Designing a nanobody against a Planctomycetota glutaredoxin family protein

The chemical problem at this site is that greasy and charged groups sit side by side. A helix and a neighbouring strand present nonpolar side chains, with carboxylates and an arginine close by, so a binder has to cover hydrophobic surface without stranding polar groups away from water. The target is a glutaredoxin family protein from Planctomycetota, and the binder is a 125-residue nanobody. All structures and binding effects here are computed, and none is measured.

Target sequence: MLGFGRSAGRQVEVFSREGCHLCEEVLATLARYRRRHRLEITVHDINSNPVWLENYHDKIPVVRIDGRDRFFGQVDEVLLRRVLDPGS

Starting nanobody: DVQLVESGGGLVNPGGSLRLSCAASGRSISDDAVGWFRQAPGKEREFVVAILEGITSPDAVSLEGRFTISRDNAKNTVYLQINSLRPEDTAVYYCASAPPRGWRIRQTEATVDYWGQGTLVTVSS

Numbering runs sequentially along each chain and follows no antibody scheme. In the starting model, the binder's CDR2 lies along the target strand. Binder I55 rests against target L27 and I41, binder T56 hydrogen bonds backbone to backbone with target V43, and binder P58 covers target V43, H44 and D45. In CDR3, W103 leans on target L27 and V43, R104 forms a salt bridge with target E24, and I105 sits against target S16, R17, E18, V43 and D45. Framework L63 touches target S48. Each mutant is built on the best design so far and compared with it.

T56Y+I105D is predicted to weaken binding. The mutant cannot be placed reliably on the target, so any explanation has to be inferred from the old contacts. Tyrosine adds bulk where binder T56 meets the target strand, while aspartate puts a negative charge where binder I105 lay against target E18 and D45. Repulsion is a plausible cost.

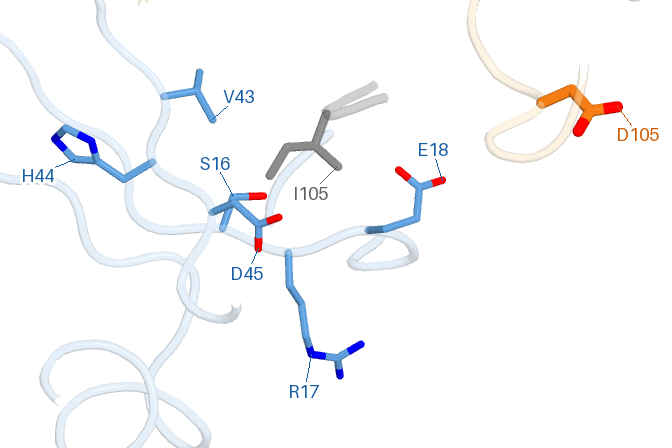
I105D, laid onto the earlier design's pose near target S16, R17, E18, V43 and D45, with the old side chain gray, the new one orange and target residues blue. In every panel, a dashed line is a polar contact in that particular model; a bond that most other predictions lack is treated as absent in the text.

The G54I+R106N mutant shows reduced predicted binding. Binder G54 only grazed target R34 and I41, and binder R106 only brushed target E18 and D45, yet no dependable complex emerges. Glycine may allow a backbone shape that isoleucine resists, and asparagine gives up a positive charge near acidic groups.

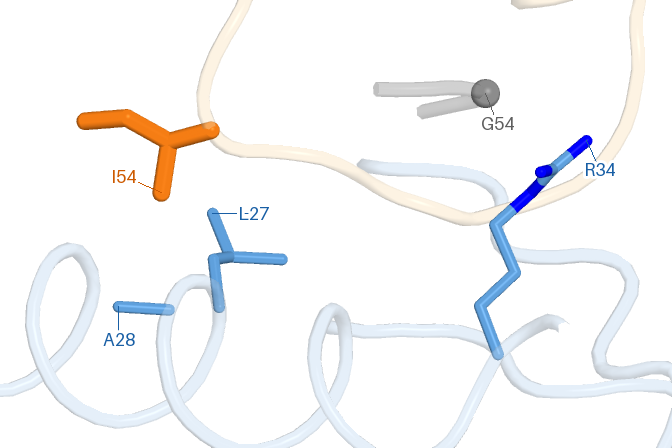
G54I, overlaid on the earlier pose beside target L27, A28 and R34.

For I55Y+P58Y, the computed verdict is destabilizing. Binder I55 nestled against target L27 and I41, and binder P58 lay on the strand from V43 to D45. The mutant's placement is uncertain, perhaps because aromatic rings need more room than these compact side chains do.

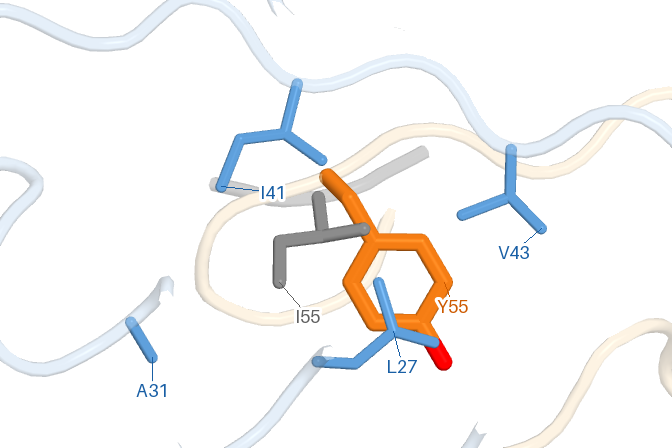
I55Y with target L27, A31, I41 and V43.

Given I55Y+I105T, the mutant is expected to fall short of the best design so far, and it finds no settled position. Threonine keeps the branching of binder I105 but offers less nonpolar surface to target V43 and its neighbours. I55Y is shared with the previous mutant, which makes it a suspect without isolating it.

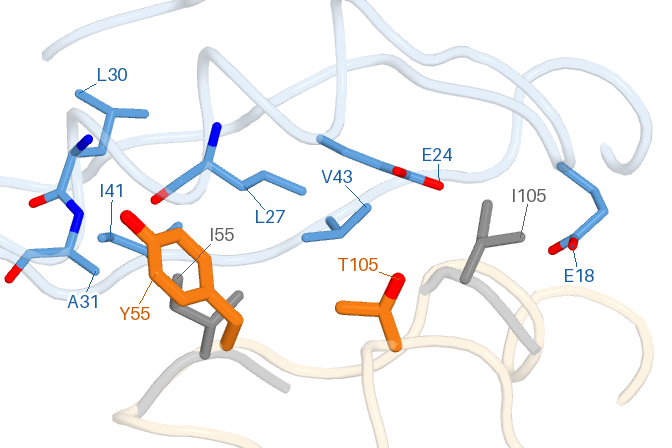
I105T and I55Y, overlaid on the earlier pose with target E18, E24, L27, I41 and V43.

When G54R+R104G is introduced, predicted binding is weakened. Glycine cannot make the salt bridge that binder R104 had with target E24, and the new arginine at binder 54 would sit near the like charge of target R34. Either could explain why the complex becomes poorly defined.

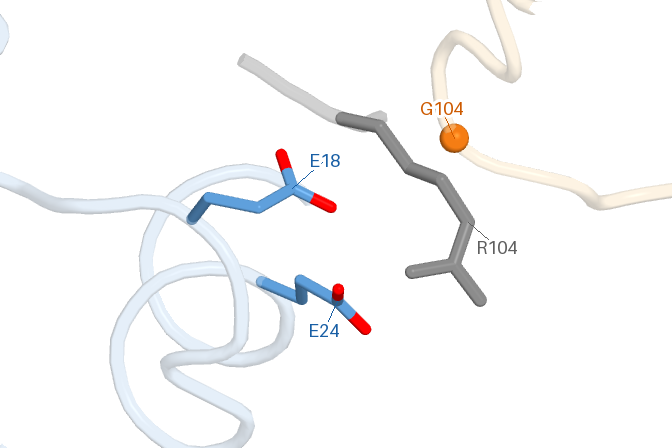
R104G, overlaid on the earlier pose next to target E18 and E24.

What G54A+T56F+R104D does to modelled binding is weaken it, leaving no trustworthy pose. The clearest chemical objection is at binder 104, where the partner of target E24 becomes an acid itself. Alanine and phenylalanine also enlarge the CDR2 residues beside target I41 and V43, so the blame cannot be assigned.

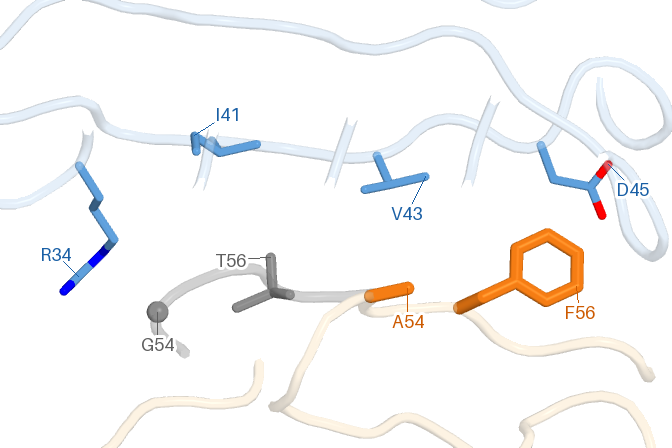
T56F and G54A, overlaid on the earlier pose among target R34, I41, V43 and D45.

I29T+Q107M is predicted to strengthen binding. Neither binder position, 29 in CDR1 or 107 in CDR3, touches the target consistently before or after, but the pose shifts. Binder S57 gains a hydrogen bond to the backbone of target V43, binder P58 moves from target V43 onto T42, and the backbone of binder W103 gains a hydrogen bond to target E24.

The replacements may act indirectly through loop shape, though the contacts do not show how. Both are carried forward. In this new model, binder T56 pairs with the backbones of target I41 and V43 and hydrogen bonds to T42, while binder R104 forms its salt bridge with target E18.

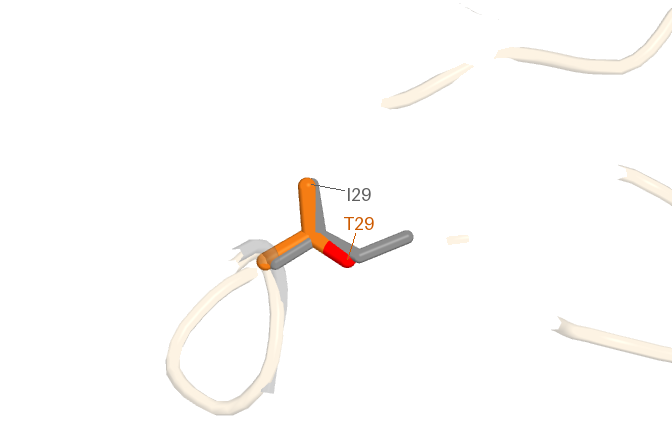
I29T, with the old binder laid onto the new pose and no target residue close enough to draw.

The E53D+T56I+R106D mutant shows sharply reduced predicted binding and no reliable placement. Isoleucine lacks the hydroxyl of binder T56, the likely partner for target T42, and aspartate at binder 106 brings an acid to where arginine lay against target D45. Binder E53 had a hydrogen bond to target R34 involving backbone, so the effect of shortening its side chain is harder to judge.

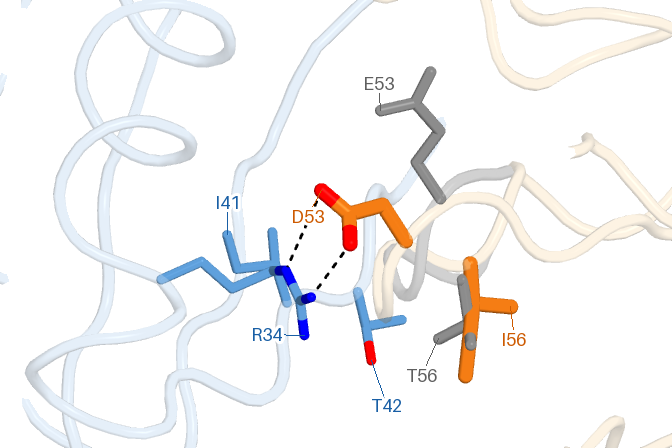
T56I and E53D with target R34, I41 and T42.

For G54D+G102E, the computed verdict is strongly destabilizing. Binder G54 was in light contact with target R34 and I41, and binder G102 with target E24. Aspartate might seem a good match for R34, but the mutant has no convincing pose. Losing glycine's flexibility could be costly in either loop, as could adding a carboxylate near E24.

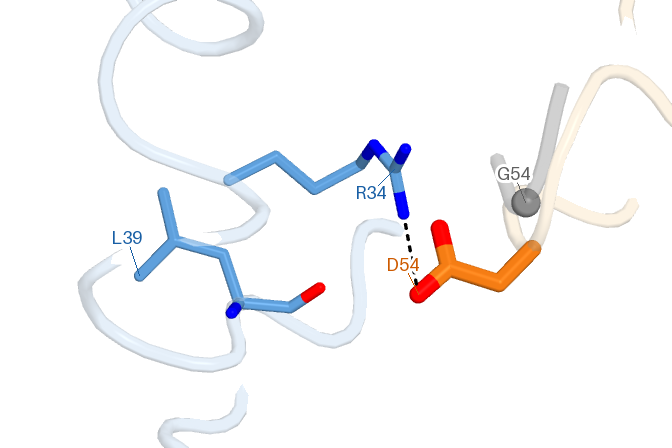
G54D with target R34 and L39.

Given G54A+P58I+R104E, the mutant is expected to fall far below the best design so far. Glutamate at binder 104 would repel target E18 where arginine attracted it, and isoleucine removes the rigid ring that binder P58 set against target T42. With the complex unresolved, the share due to the small G54A replacement is unknown.

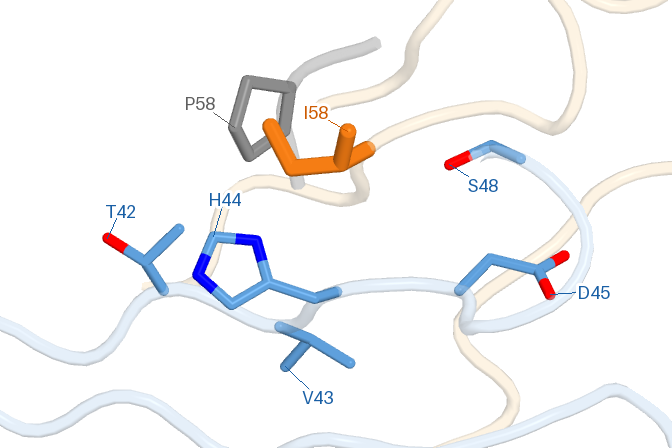
P58I with the target strand from T42 to D45, and S48.

When E53Q+D59E is introduced, predicted binding is greatly weakened and the pose becomes uncertain. Both replacements are conservative: binder E53, with its backbone hydrogen bond to target R34, loses its charge, and binder D59, which hardly reached target S48, grows by a methylene. The contacts do not explain so large a loss.

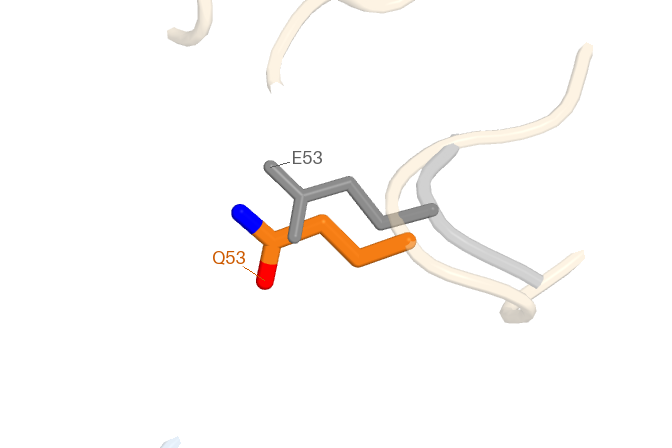
E53Q, with no target residue near enough to be drawn.

What R101N+R104P does to modelled binding is weaken it severely. Binder R101 only skimmed target E24, but binder R104 both lay against target E18 and paired with its charge. The mutant, which docks in no definite way, strips positive charge from a loop facing acids, and proline may also distort that loop.

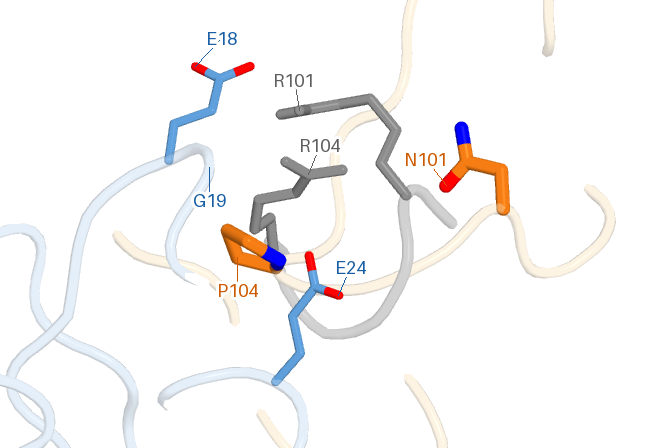
R104P and R101N with target E18, G19 and E24.

I55V+D59Y is predicted to weaken binding. Valine is a carbon short of binder I55 and may reach target I41 less well, while tyrosine puts a large ring at binder 59, on the fringe near target S48. No secure pose is available to tell these apart.

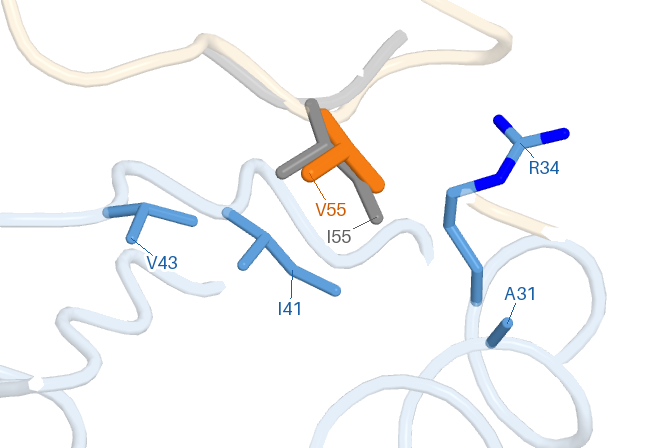
I55V with target A31, R34, I41 and V43.

The I55E+T56S mutant shows much lower predicted binding, with its position left in doubt. Glutamate brings a charge to the nonpolar contact between binder 55 and target I41, which is the likelier problem. Serine keeps a hydroxyl at binder 56 but loses the branching that helps threonine favor an extended backbone.

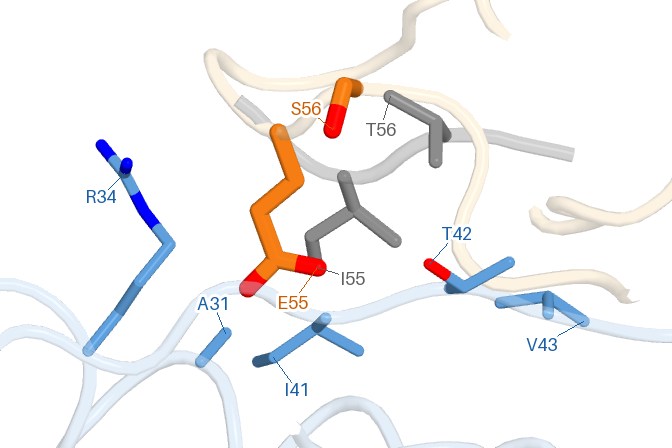
I55E and T56S, overlaid on the earlier pose with target A31, R34, I41, T42 and V43.

For G54R+S57I, the computed verdict is heavily destabilizing, and no clear complex forms. Isoleucine has no hydroxyl to continue the hydrogen bond from binder S57 to the backbone of target V43. Arginine again replaces binder G54 near target R34, although losses alongside alanine, isoleucine and aspartate at 54 suggest that any side chain there may be awkward.

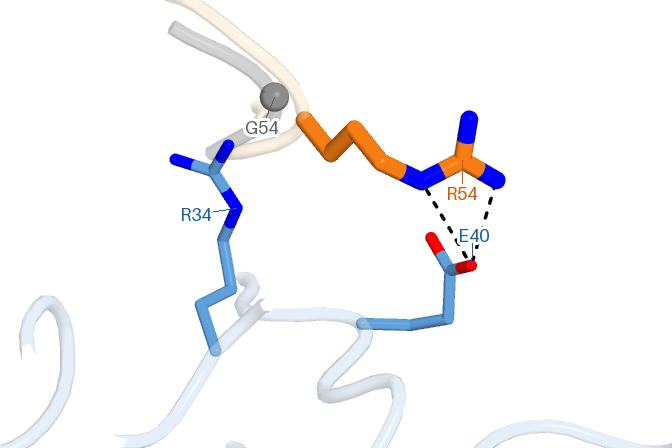
G54R with target R34 and E40.

Given I55P+R104I, the mutant is expected to trail the best design so far by a wide margin. Proline could bend CDR2 where binder I55 meets target I41, and isoleucine at binder 104 cannot pair with the charge of target E18. The model offers no firm pose in which to check either idea.

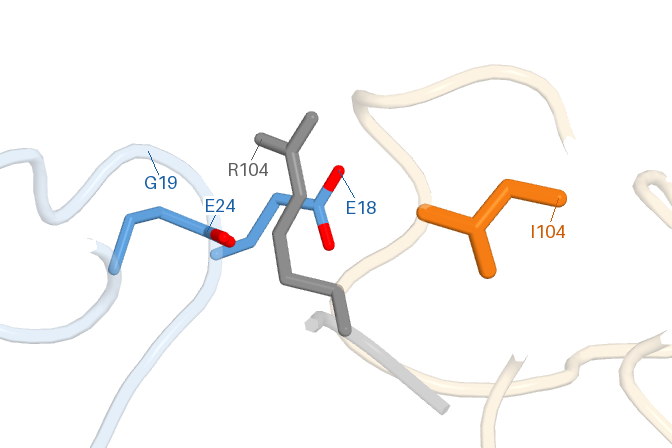
R104I, overlaid on the earlier pose beside target E18, G19 and E24.

When T29I+E53L+P100R is introduced, predicted binding is greatly improved. Binder 29, now back to isoleucine, and binder 100 have no lasting contact with the target on either side of the change. At binder 53, the backbone hydrogen bond to target R34 gives way to a glancing touch from leucine, so the contacts at these positions do not account for the gain.

Removing an acid and adding a base may suit this acidic site, but E53Q also removed that acid and came in a losing mutant. Altered loop shape is another possibility. No single replacement can be credited, and all three are carried forward.

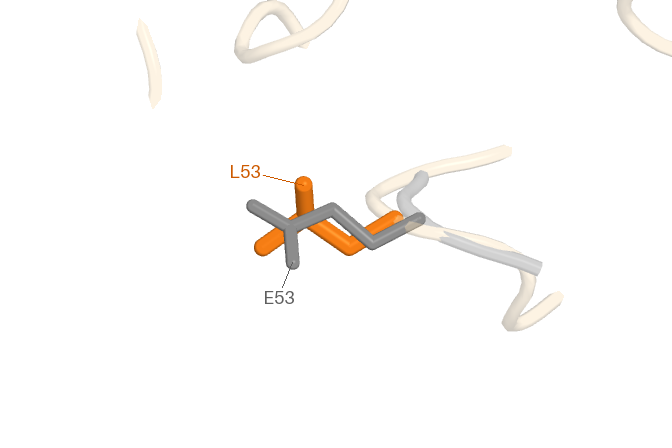
E53L, with no target residue within drawing range.

What I29T+R106K does to modelled binding is strengthen it. By this stage binder R106 both rests on target D45 and forms a salt bridge with it, and lysine keeps the bridge without that packing. This fits a need for positive charge at 106, where asparagine and aspartate came with losses, but does not show why lysine would beat arginine. Binder 29 still stays clear of the target, and gains have now accompanied swaps there in both directions. Both replacements are kept.

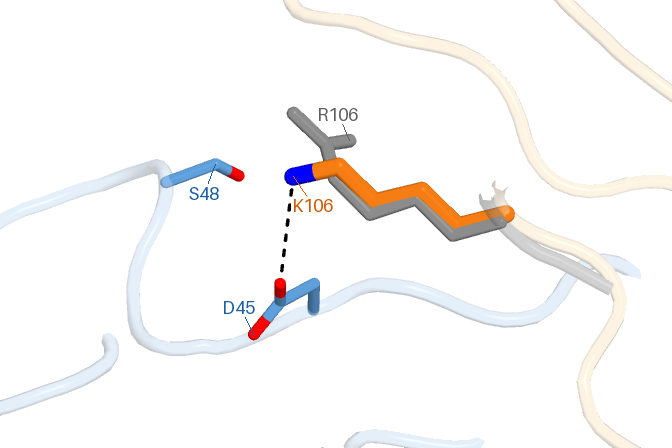
R106K with target D45 and S48.

T56H+R104N is predicted to weaken binding drastically, and the mutant cannot be positioned with confidence. Histidine's ring may disturb the hydrogen bonds between binder 56 and target I41, T42 and V43. Asparagine at binder 104 is short and neutral, so it cannot maintain the salt bridge with target E18.

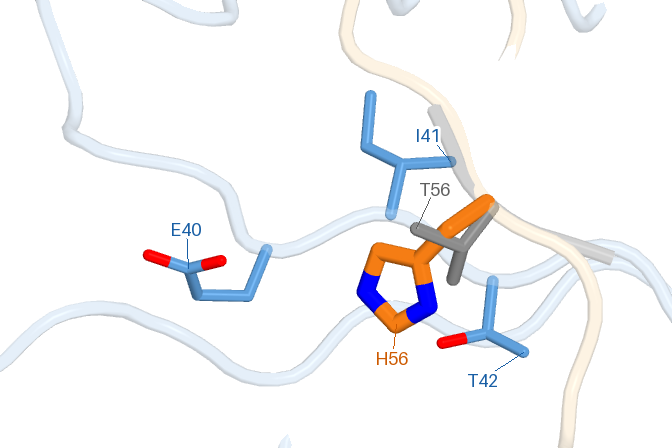
T56H with target E40, I41 and T42.

The best design overall is therefore the I29T+R106K mutant, which differs from the start by I29T+E53L+P100R+R106K+Q107M. It is predicted to bind far better than the starting nanobody, and its modelled interface is confident.

Final sequence: DVQLVESGGGLVNPGGSLRLSCAASGRSTSDDAVGWFRQAPGKEREFVVAILLGITSPDAVSLEGRFTISRDNAKNTVYLQINSLRPEDTAVYYCASAPRRGWRIKMTEATVDYWGQGTLVTVSS

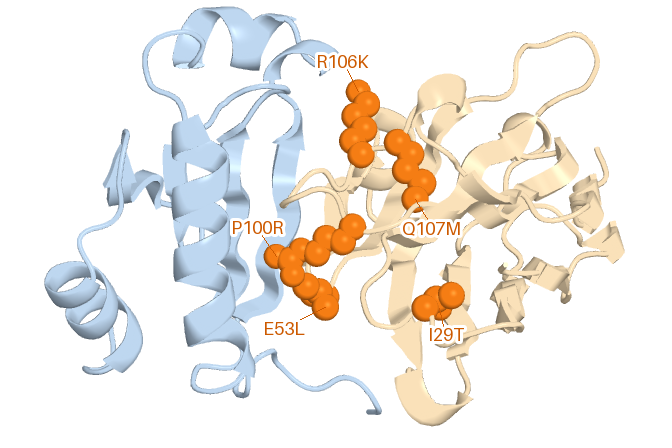
The whole final complex, with the target pale blue, the binder pale orange and the side chains that differ from the start as orange spheres.

What the predictions favor against this target is, first, a CDR2 that lies closely along the exposed strand. Binder T56 pairs with the backbones of target I41 and V43 and hydrogen bonds to T42, and binder S57 bonds to the V43 backbone, so small hydroxyl-bearing residues suit these places. Around them, the models favor glycine at 54 for a backbone hydrogen bond with target R34, isoleucine at 55 against target I41, and proline at 58 against target T42.

They also favor nonpolar cover for the helices and positive charge for the acids. Binder W103 spreads over target L27, A28 and A31 while its backbone bonds to E24, and framework L63 meets target W52. Binder R104 pairs with target E18, and binder K106 with target D45. W103 and L63 are never replaced, so their importance rests on contacts alone.

The predictions argue against any side chain at binder 54, aromatic bulk at 55, 56 or 58, acids at 102 and from 104 to 106, and loss of the positive charge at 104 or 106. Since every mutant combines replacements, these are patterns rather than isolated effects. The predicted gains come from changes at or beyond the rim of the interface that keep the central side chains and both basic positions intact.